# Substitutions in a minibinder directed at a DUF302 domain

The target is a DUF302 domain-containing protein from Alphaproteobacteria.

Target sequence: MQVIPSSQSFDKLVESLKTAIASHKMGLVTQACGSCGAKAQGYDIPGNFVAGVFRNDFARRLFAIHVPAGIEAPIRFYVTENADGTATLTYRLPSAIFAAYEVPALAPLGTELDEIFTAITKDAVK

Starting minibinder sequence: GSYEEEKRNLQIFFEIADAFEEKGDEEAIEIIKDEIVEELALSIYENHVNLDFEELVKNFEYGGGLTRKRAEIIAELVFDRLMELKNQ

Computed backbone of the complex, before any changes:
């Protein structure tokens, strides 16, 4: 699991993450703001945001190699607000996720996605 | 979201891309404009704090593998519906 602190506020890190996903030509397939949902129900909780990230061509490759591993797409970024008002970006490396399936053909795809997710992370946290 | 929501959203990106590739733009729009647009707009509305039009275009272009023009068409339909939901 990759846990990357940032000096940015929760809102700023979420914005930077979305920008980085797009600049690396990945799709933001799903997203959810858990803290926004809680606030709508009357509960104030620290910032909580999930982004599901993938792209159709990578998904086709994944399914062609090993359909059961398709449960892992889209792969998630997680943004949480720290007590001091900064935010943390968390994700699991795609290679680590796919390694659990013990299918050697997944490894090149995992490595390729690791490079993309790492680059997104570096741009998001500045 | 839920696992089912995440898988449905990914499937929708495939369905949109397939519709454009198999049917051409006019027929693809007819297939997409009602149920698929509604599902996406509701998902975005229920799960997003903030989303601008260009961000939505890029999601379809990159996530769906669509040309920029096709991504703009779908994004406009979804964005218009999203704004209706926000103004309820």
């Amino acid at each position: 699991m990759q846990v990357i602190p940032s000096s940015q506020s929760f809102d700023k890190l979420v914005e930077s993450l979305k920008t980085a996903i797009a600049s690396h030509k990945m799709g933001l397939v799903t997203q959810a703001c858990g803290s926004c949902g809680a606030k709508a129900q009357g509960y104030d909780i620290p910032g909580n945001f999930v982004a599901g990230v993938f792209r159709n061509d990578f998904a086709r490759r994944l399914f062609a190699i090993h359909v059961p591993a398709g449960i892992e797409a889209p792969i998630r970024f997680y943004v949480t607000e720290n007590a001091d008002g900064t935010a943390t970006l968390t994700y699991r490396l795609p290679s680590a996720i796919f390694a659990a399936y013990e299918v050697p053909a997944l490894a090149p795809l995992g490595t390729e996605l690791d490079e993309i997710f790492t680059a997104i992370t570096k741009d998001a946290v500045k | 979201g839920s696992y089912e929501e995440e898988k449905r959203n990914l499937q929708i990106f495939f369905e949109i891309a397939d519709a454009f590739e198999e049917k051409g733009d006019e027929e693809a729009i007819e297939i997409i404009k009602d149920e698929i647009v509604e599902e996406l707009a509701l998902s975005i509305y229920e799960n997003h704090v903030n989303l601008d039009f260009e961000e939505l275009v890029k999601n379809f272009e990159y996530g769906g593998g669509l040309t920029r023009k096709r991504a703009e068409i779908i994004a406009e339909l979804v964005f218009d519906r999203l704004m209706e939901l926000k103004n309820q």

Every structure and outcome below reflects a computational prediction of the interface, and none is a laboratory measurement.

## 1. N47→V/V49→W

Calculations indicate that N47→V/V49→W disfavors complex formation relative to the parent sequence, the best design so far and here the starting binder. Binder N47, in helix 2, rests against target A32 and shares a backbone hydrogen bond with C33, while loop residue V49 makes no stable contact. The mutant has no reliable binding mode. A branched valine may disturb the backbone pairing, or tryptophan may be too large, but the effects cannot be separated.

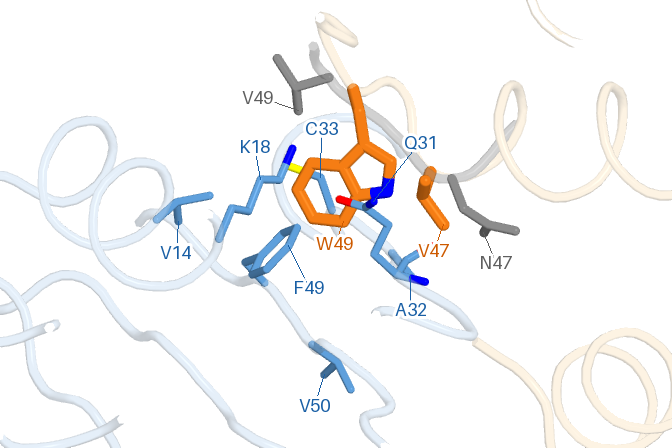
N47→V/V49→W overlaid on the parent pose near target Q31, A32 and C33, with old side chains gray, new ones orange and target residues blue. In every panel, a dashed line is a polar contact in that particular model; the discussion ignores those that don't recur across predictions.

## 2. E55→F/Y62→E

Introduced into the parent sequence, E55→F/Y62→E is predicted to impair binding. In binder helix 3, E55 forms a salt bridge with target K18, and Y62 lies against target A22, K25 and M26. The substitutions remove the charge from the first site and the aromatic surface from the second. Either loss could explain why the mutant cannot be placed with confidence.

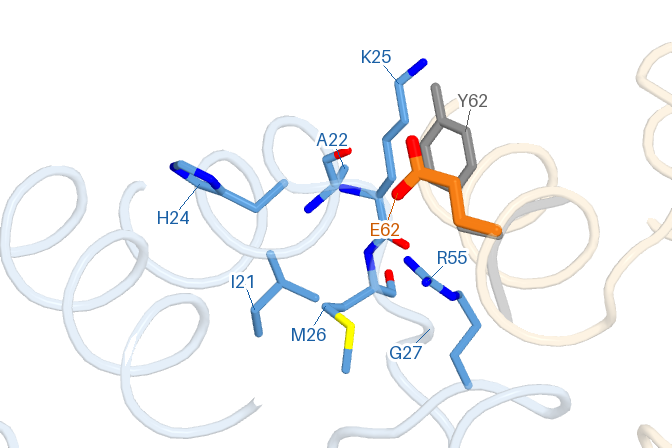
Y62→E overlaid on the parent pose beside target A22, K25 and M26.

## 3. F14→K

According to the model, binding after F14→K moves downward. The ring of F14, in binder helix 1, sits among target N56, A59, R60 and F63, and with lysine no dependable complex emerges. A positive charge is probably ill suited to a partly nonpolar patch that already carries an arginine.

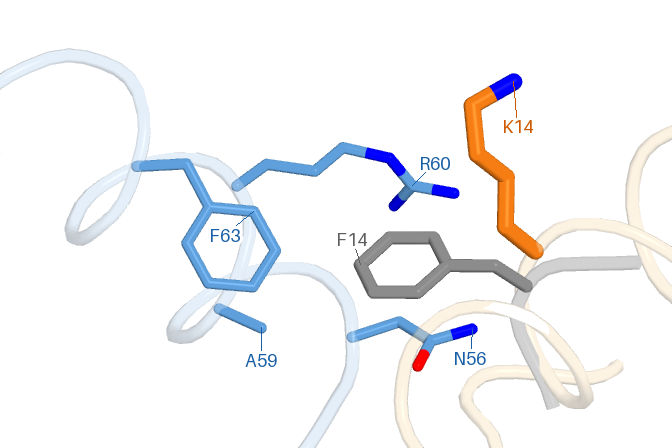
F14→K overlaid on the parent pose among target N56, A59, R60 and F63.

## 4. F14→L/E55→K

Owing to F14→L/E55→K, the predicted complex weakens. Leucine keeps binder position 14 hydrophobic, whereas lysine at 55 replaces the salt-bridge partner of target K18 with a like charge. The mutant's orientation is uncertain. Repulsion is a plausible cause, although this pair alone cannot establish it.

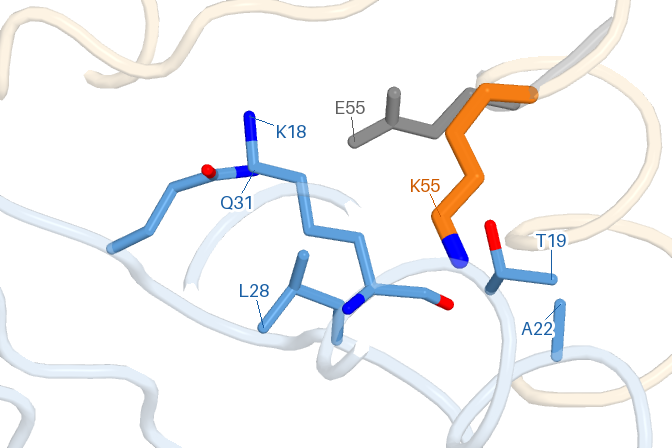
E55→K overlaid on the parent pose near target K18 and Q31.

## 5. F14→L

Calculations indicate that F14→L alone favors complex formation. Leucine retains the contacts with target N56, R60 and F63 but gives up A59. Binder L10 now reaches target A59 and P74, and binder D18 forms a salt bridge with target R60. The smaller hydrophobic side chain may let helix 1 settle more closely. This result also implicates E55→K in the preceding loss. F14→L is carried into the parent sequence.

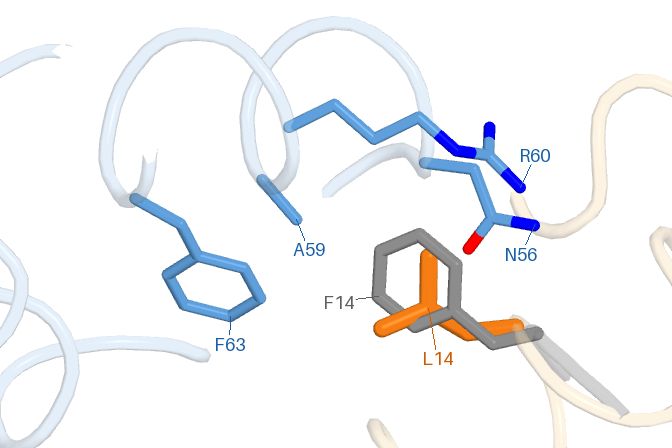
F14→L among target N56, A59, R60 and F63.

## 6. G63→V

Placed in the new parent sequence, G63→V is expected to impair binding severely. Binder G63, in helix 3, hydrogen-bonds to target N56 backbone to backbone, and the valine mutant finds no convincing position. So close an approach probably leaves little room for a side chain, and may need a backbone conformation that glycine adopts most easily.

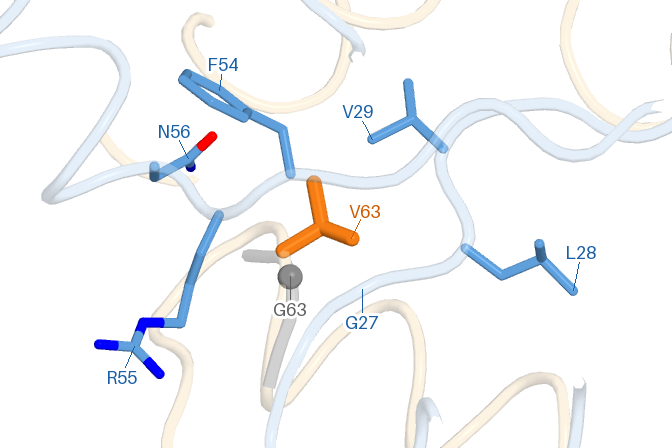
G63→V beside target F54, R55 and N56.

## 7. L14→E/N47→E

Modelled binding falls steeply after L14→E/N47→E. One glutamate puts a charge where binder L14 meets target F63. The other replaces N47, which in this parent sequence also hydrogen-bonds to the backbone of target Q31. No reliable complex results. Burying either carboxylate could be costly, even with target R60 near position 14.

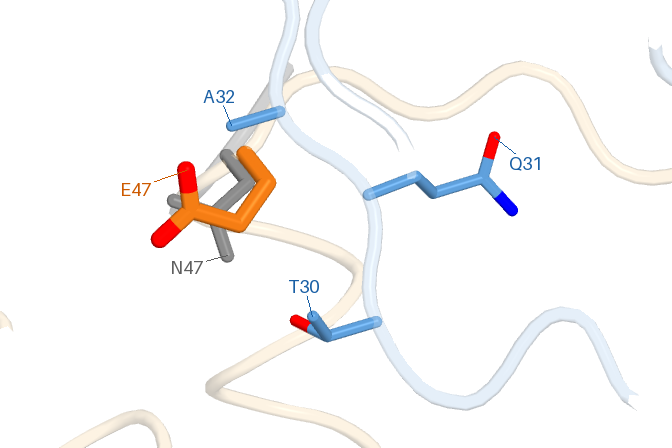
N47→E overlaid on the parent pose beside target T30, Q31 and A32.

## 8. N59→M

With N59→M, the computed complex weakens greatly. Binder N59, in helix 3, touches target L28 and hydrogen-bonds to its backbone. Methionine is longer and cannot donate that bond, which may explain why the mutant's placement is unresolved despite the hydrophobic neighbor.

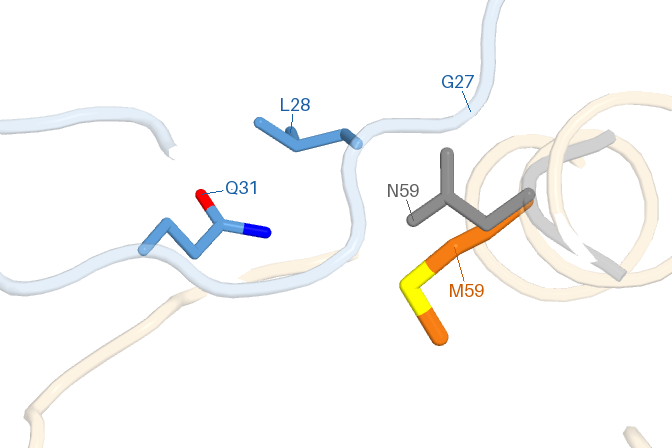
N59→M overlaid on the parent pose near target G27, L28 and Q31.

## 9. N9→E/Y62→N

Calculations indicate that N9→E/Y62→N strongly disfavors complex formation. Binder N9, in helix 1, hydrogen-bonds to the backbone of target V29 and rests on T30. Glutamate lacks the amide's donor group, and asparagine at 62 offers little of tyrosine's surface to target A22, K25 and M26. The mutant has no trustworthy pose, and either substitution could be responsible.

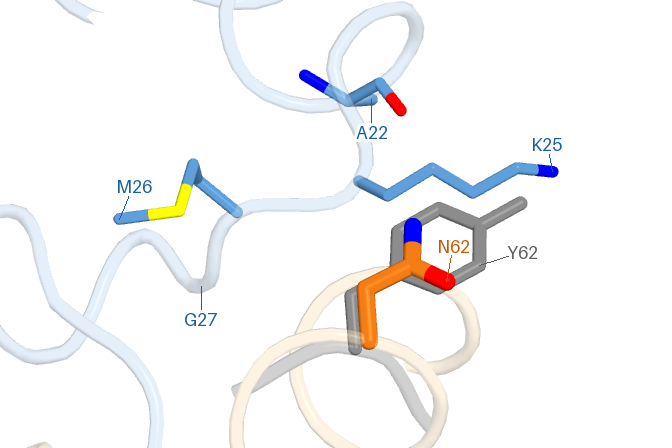
Y62→N overlaid on the parent pose beside target A22, K25 and M26.

## 10. V49→P

Swapped into the parent sequence, V49→P sharply impairs predicted binding. Binder V49 now contacts target Q31, from a loop close to N47 and its backbone bonds. With proline, the binding mode becomes uncertain. The rigid ring and missing backbone NH may distort this segment.

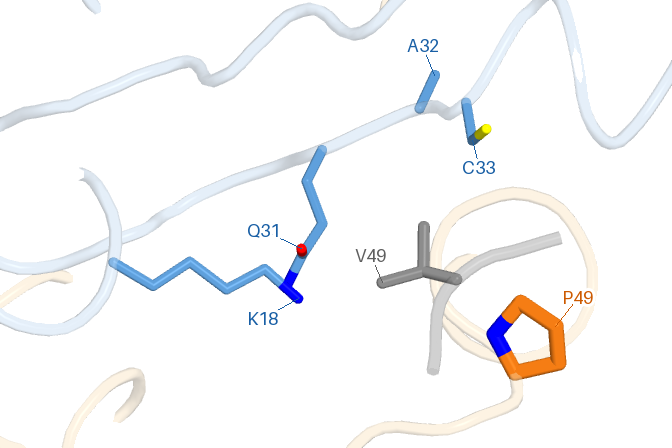
V49→P overlaid on the parent pose near target Q31, A32 and C33.

## 11. F13→Y

In the model, binding moves downward after F13→Y. Both residues at this helix 1 position lie against target V29 and hydrogen-bond to target N56 through their own backbone, so the contacts do not explain the decline. The added hydroxyl may lose water without gaining a partner.

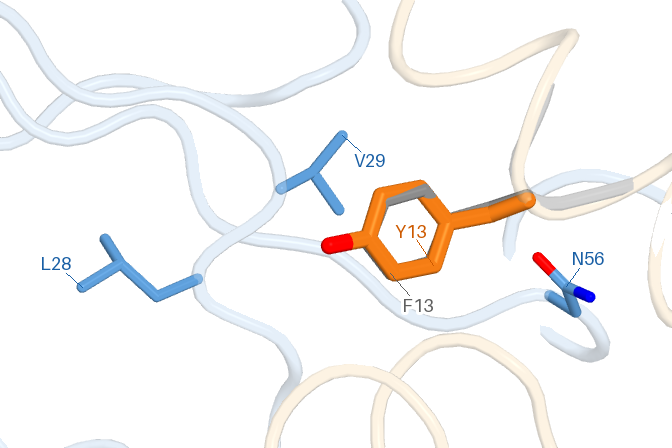
F13→Y near target L28, V29 and N56.

## 12. K7→Q

Owing to K7→Q, the predicted complex strengthens. Binder K7, in helix 1, touches target I71 and hydrogen-bonds to the backbone of G70 and A73. Glutamine preserves these interactions and adds a bond to the I71 backbone. A neutral amide, able both to donate and to accept, plausibly suits this exposed main chain at a lower desolvation cost. K7→Q joins F14→L in the parent sequence.

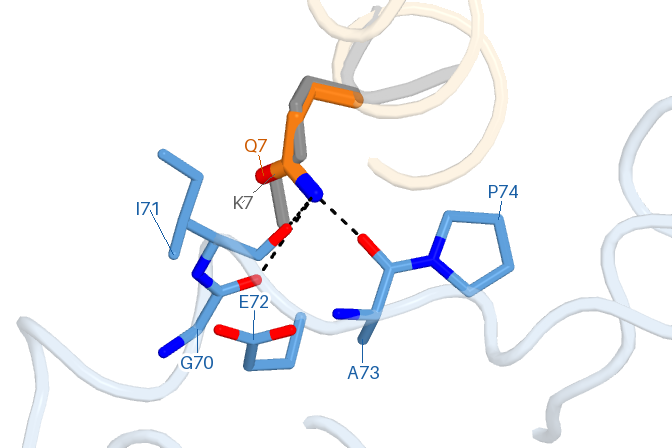
K7→Q beside target G70, I71 and A73.

## 13. N59→S/G64→S

Calculations indicate that N59→S/G64→S greatly disfavors complex formation. Binder position 59 leaves target L28 for C36, and position 64 loses its backbone bond to target N56. Binder Q7 also loses its bonds to target I71 and A73, and binder N9 a bond to target T30. Such scattered changes suggest that the whole binder shifts, although neither serine can be singled out.

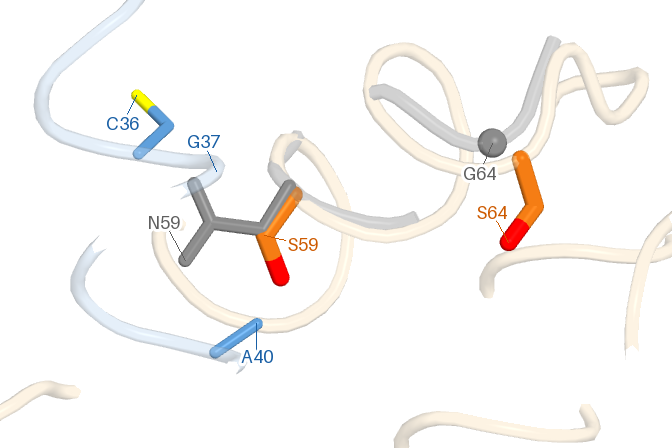
N59→S/G64→S near target C36, G37 and A40, with the old binder overlaid on the new pose.

## 14. G64→S

Introduced alone, G64→S is predicted to impair binding. Serine keeps the backbone bond from helix 3 to target N56, but binder F13 loses its own bond to N56, and binder L14 loses contact with target R60. Even a small side chain here appears to disturb the seating of helix 1.

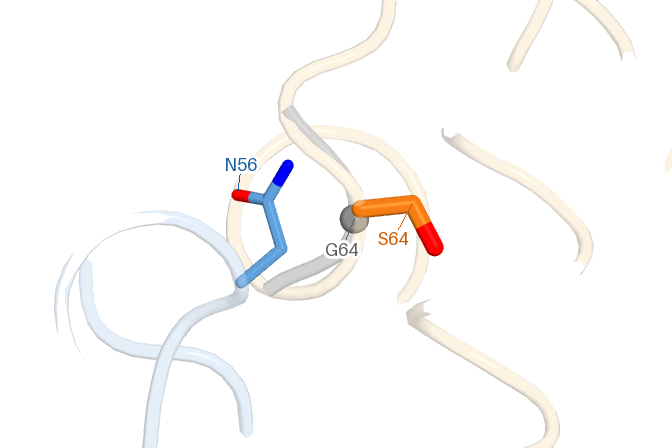
G64→S beside target N56.

## 15. L51→V/G64→S

Modelled binding after L51→V/G64→S moves neither clearly up nor down. Binder loop position 51 only grazes target Q31 with either side chain. The losses seen with G64→S recur, but binder A17 now meets target N56, binder E21 forms a salt bridge with target R60, and binder V49 reaches target C33. Comparison with the previous mutant suggests that L51→V compensates, probably indirectly. The parent sequence is retained.

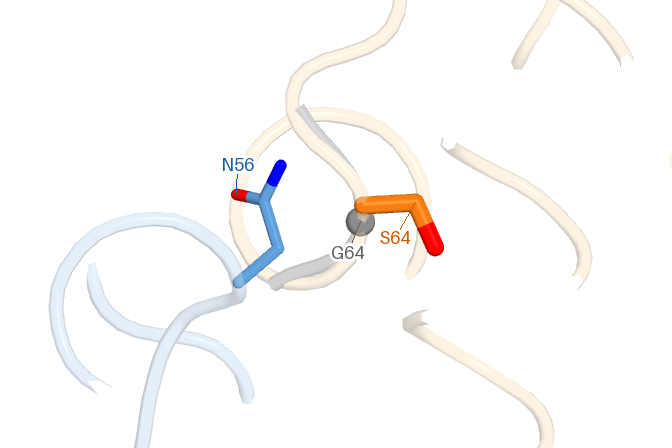
G64→S, from the L51→V/G64→S mutant, beside target N56.

## 16. A19→L/G64→S

With A19→L/G64→S, the computed complex weakens considerably. Binder A19, in helix 1, has no persistent target contact, yet the mutant loses the defined pose that G64→S alone keeps. Contacts do not account for this, though the larger leucine may disrupt packing within the binder.

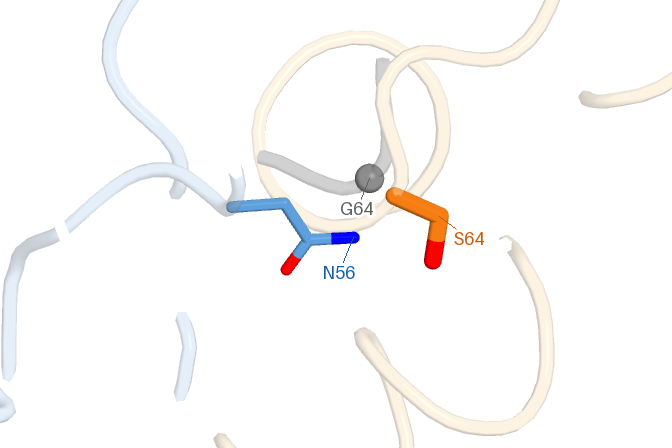
G64→S, from the A19→L/G64→S mutant, overlaid on the parent pose beside target N56.

## 17. E55→D

Calculations indicate that E55→D disfavors complex formation. In the parent sequence, binder E55 lies against target K18, forms a salt bridge with it and hydrogen-bonds to target Q31. Aspartate sustains none of these. Since it is equally charged but shorter by a methylene, reach appears to matter as well as charge.

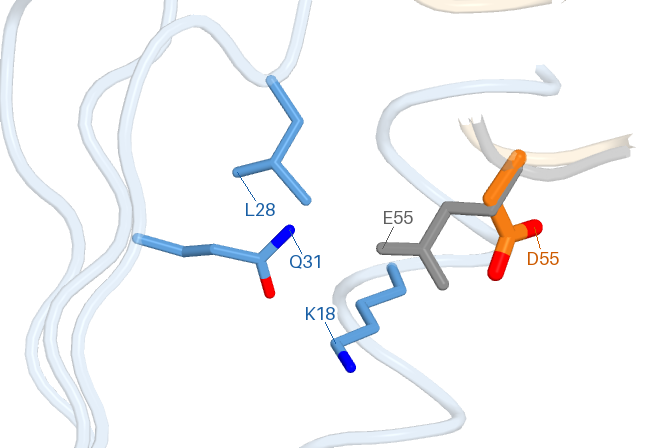
E55→D near target K18, L28 and Q31.

## 18. G63→D

Placed in the parent sequence, G63→D is expected to impair binding drastically. Like valine, aspartate leaves the binder without a credible position on the target. The similar response to such different side chains supports a need for glycine itself where the binder backbone meets that of target N56.

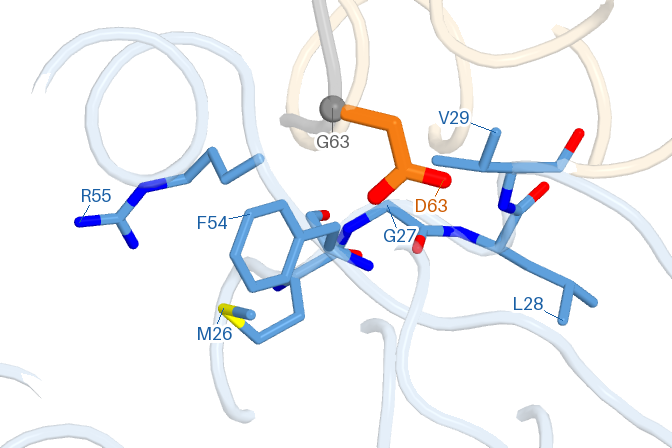
G63→D overlaid on the parent pose near target V29, F54 and R55.

## 19. L51→V/N59→S

According to the model, binding after L51→V/N59→S moves upward. Binder S59 keeps the contact with target L28 and the bond to its backbone, so serine can stand in for asparagine when G64 is intact. Binder V51 still only grazes target Q31, and binder N9 loses its bond to target T30. Binder V49 gains target C33, as in the other L51→V mutant, hinting that valine helps the loop settle. Neither substitution is tested alone, so the credit belongs to the pair, and both are kept.

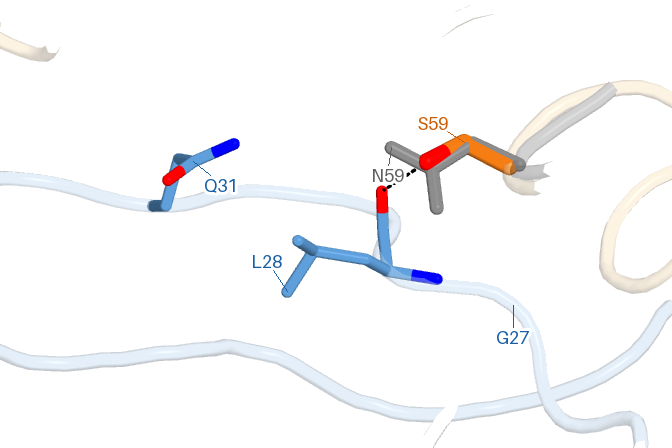
N59→S beside target G27, L28 and Q31.

## The resulting design

The best design carries K7→Q/F14→L/L51→V/N59→S. Its interface is modelled with confidence, and its predicted binding is far better than that of the starting binder.

Final sequence: GSYEEEQRNLQIFLEIADAFEEKGDEEAIEIIKDEIVEELALSIYENHVNVDFEELVKSFEYGGGLTRKRAEIIAELVFDRLMELKNQ

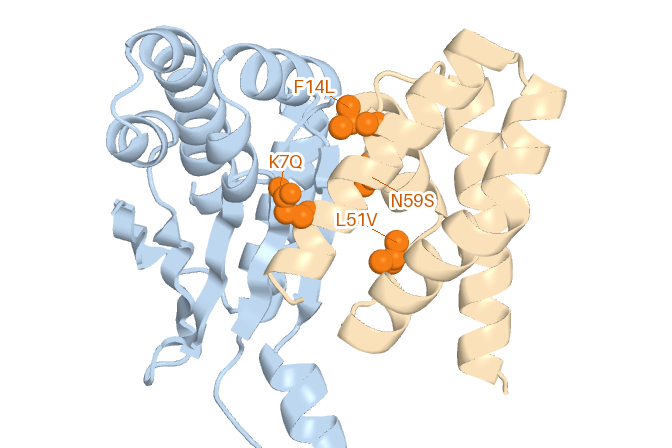
The final complex, with the target pale blue, the binder pale orange and the side chains that differ from the start shown as orange spheres.

## What the predictions favor

Much of the interface engages the target's main chain. The predictions favor glutamine over lysine at binder position 7, facing target G70, I71 and A73, and a short hydrogen-bond donor, serine or asparagine, at 59 against target L28. Binder N9 and N47 also bond to target backbone and seem worth keeping, although they are changed only in pairs. Near target N56, glycine is strongly preferred at binder position 63 and preferred at 64.

Nonpolar packing favors leucine at binder position 14 against target F63, phenylalanine at 13 against target V29, and valine at 49 against target Q31 to C33. Binder L10 and Y62 also pack broadly, though L10 is never varied and Y62 never alone. Valine at 51 appears to help indirectly. The charged anchors are binder E55 with target K18, where glutamate's length seems necessary, and the untested binder E6 and D18 with target R76 and R60.

The predictions argue against charge at binder position 14, a hydroxyl on the ring at 13, proline at 49, a shortened or reversed charge at 55, methionine at 59 and any added side chain at 63.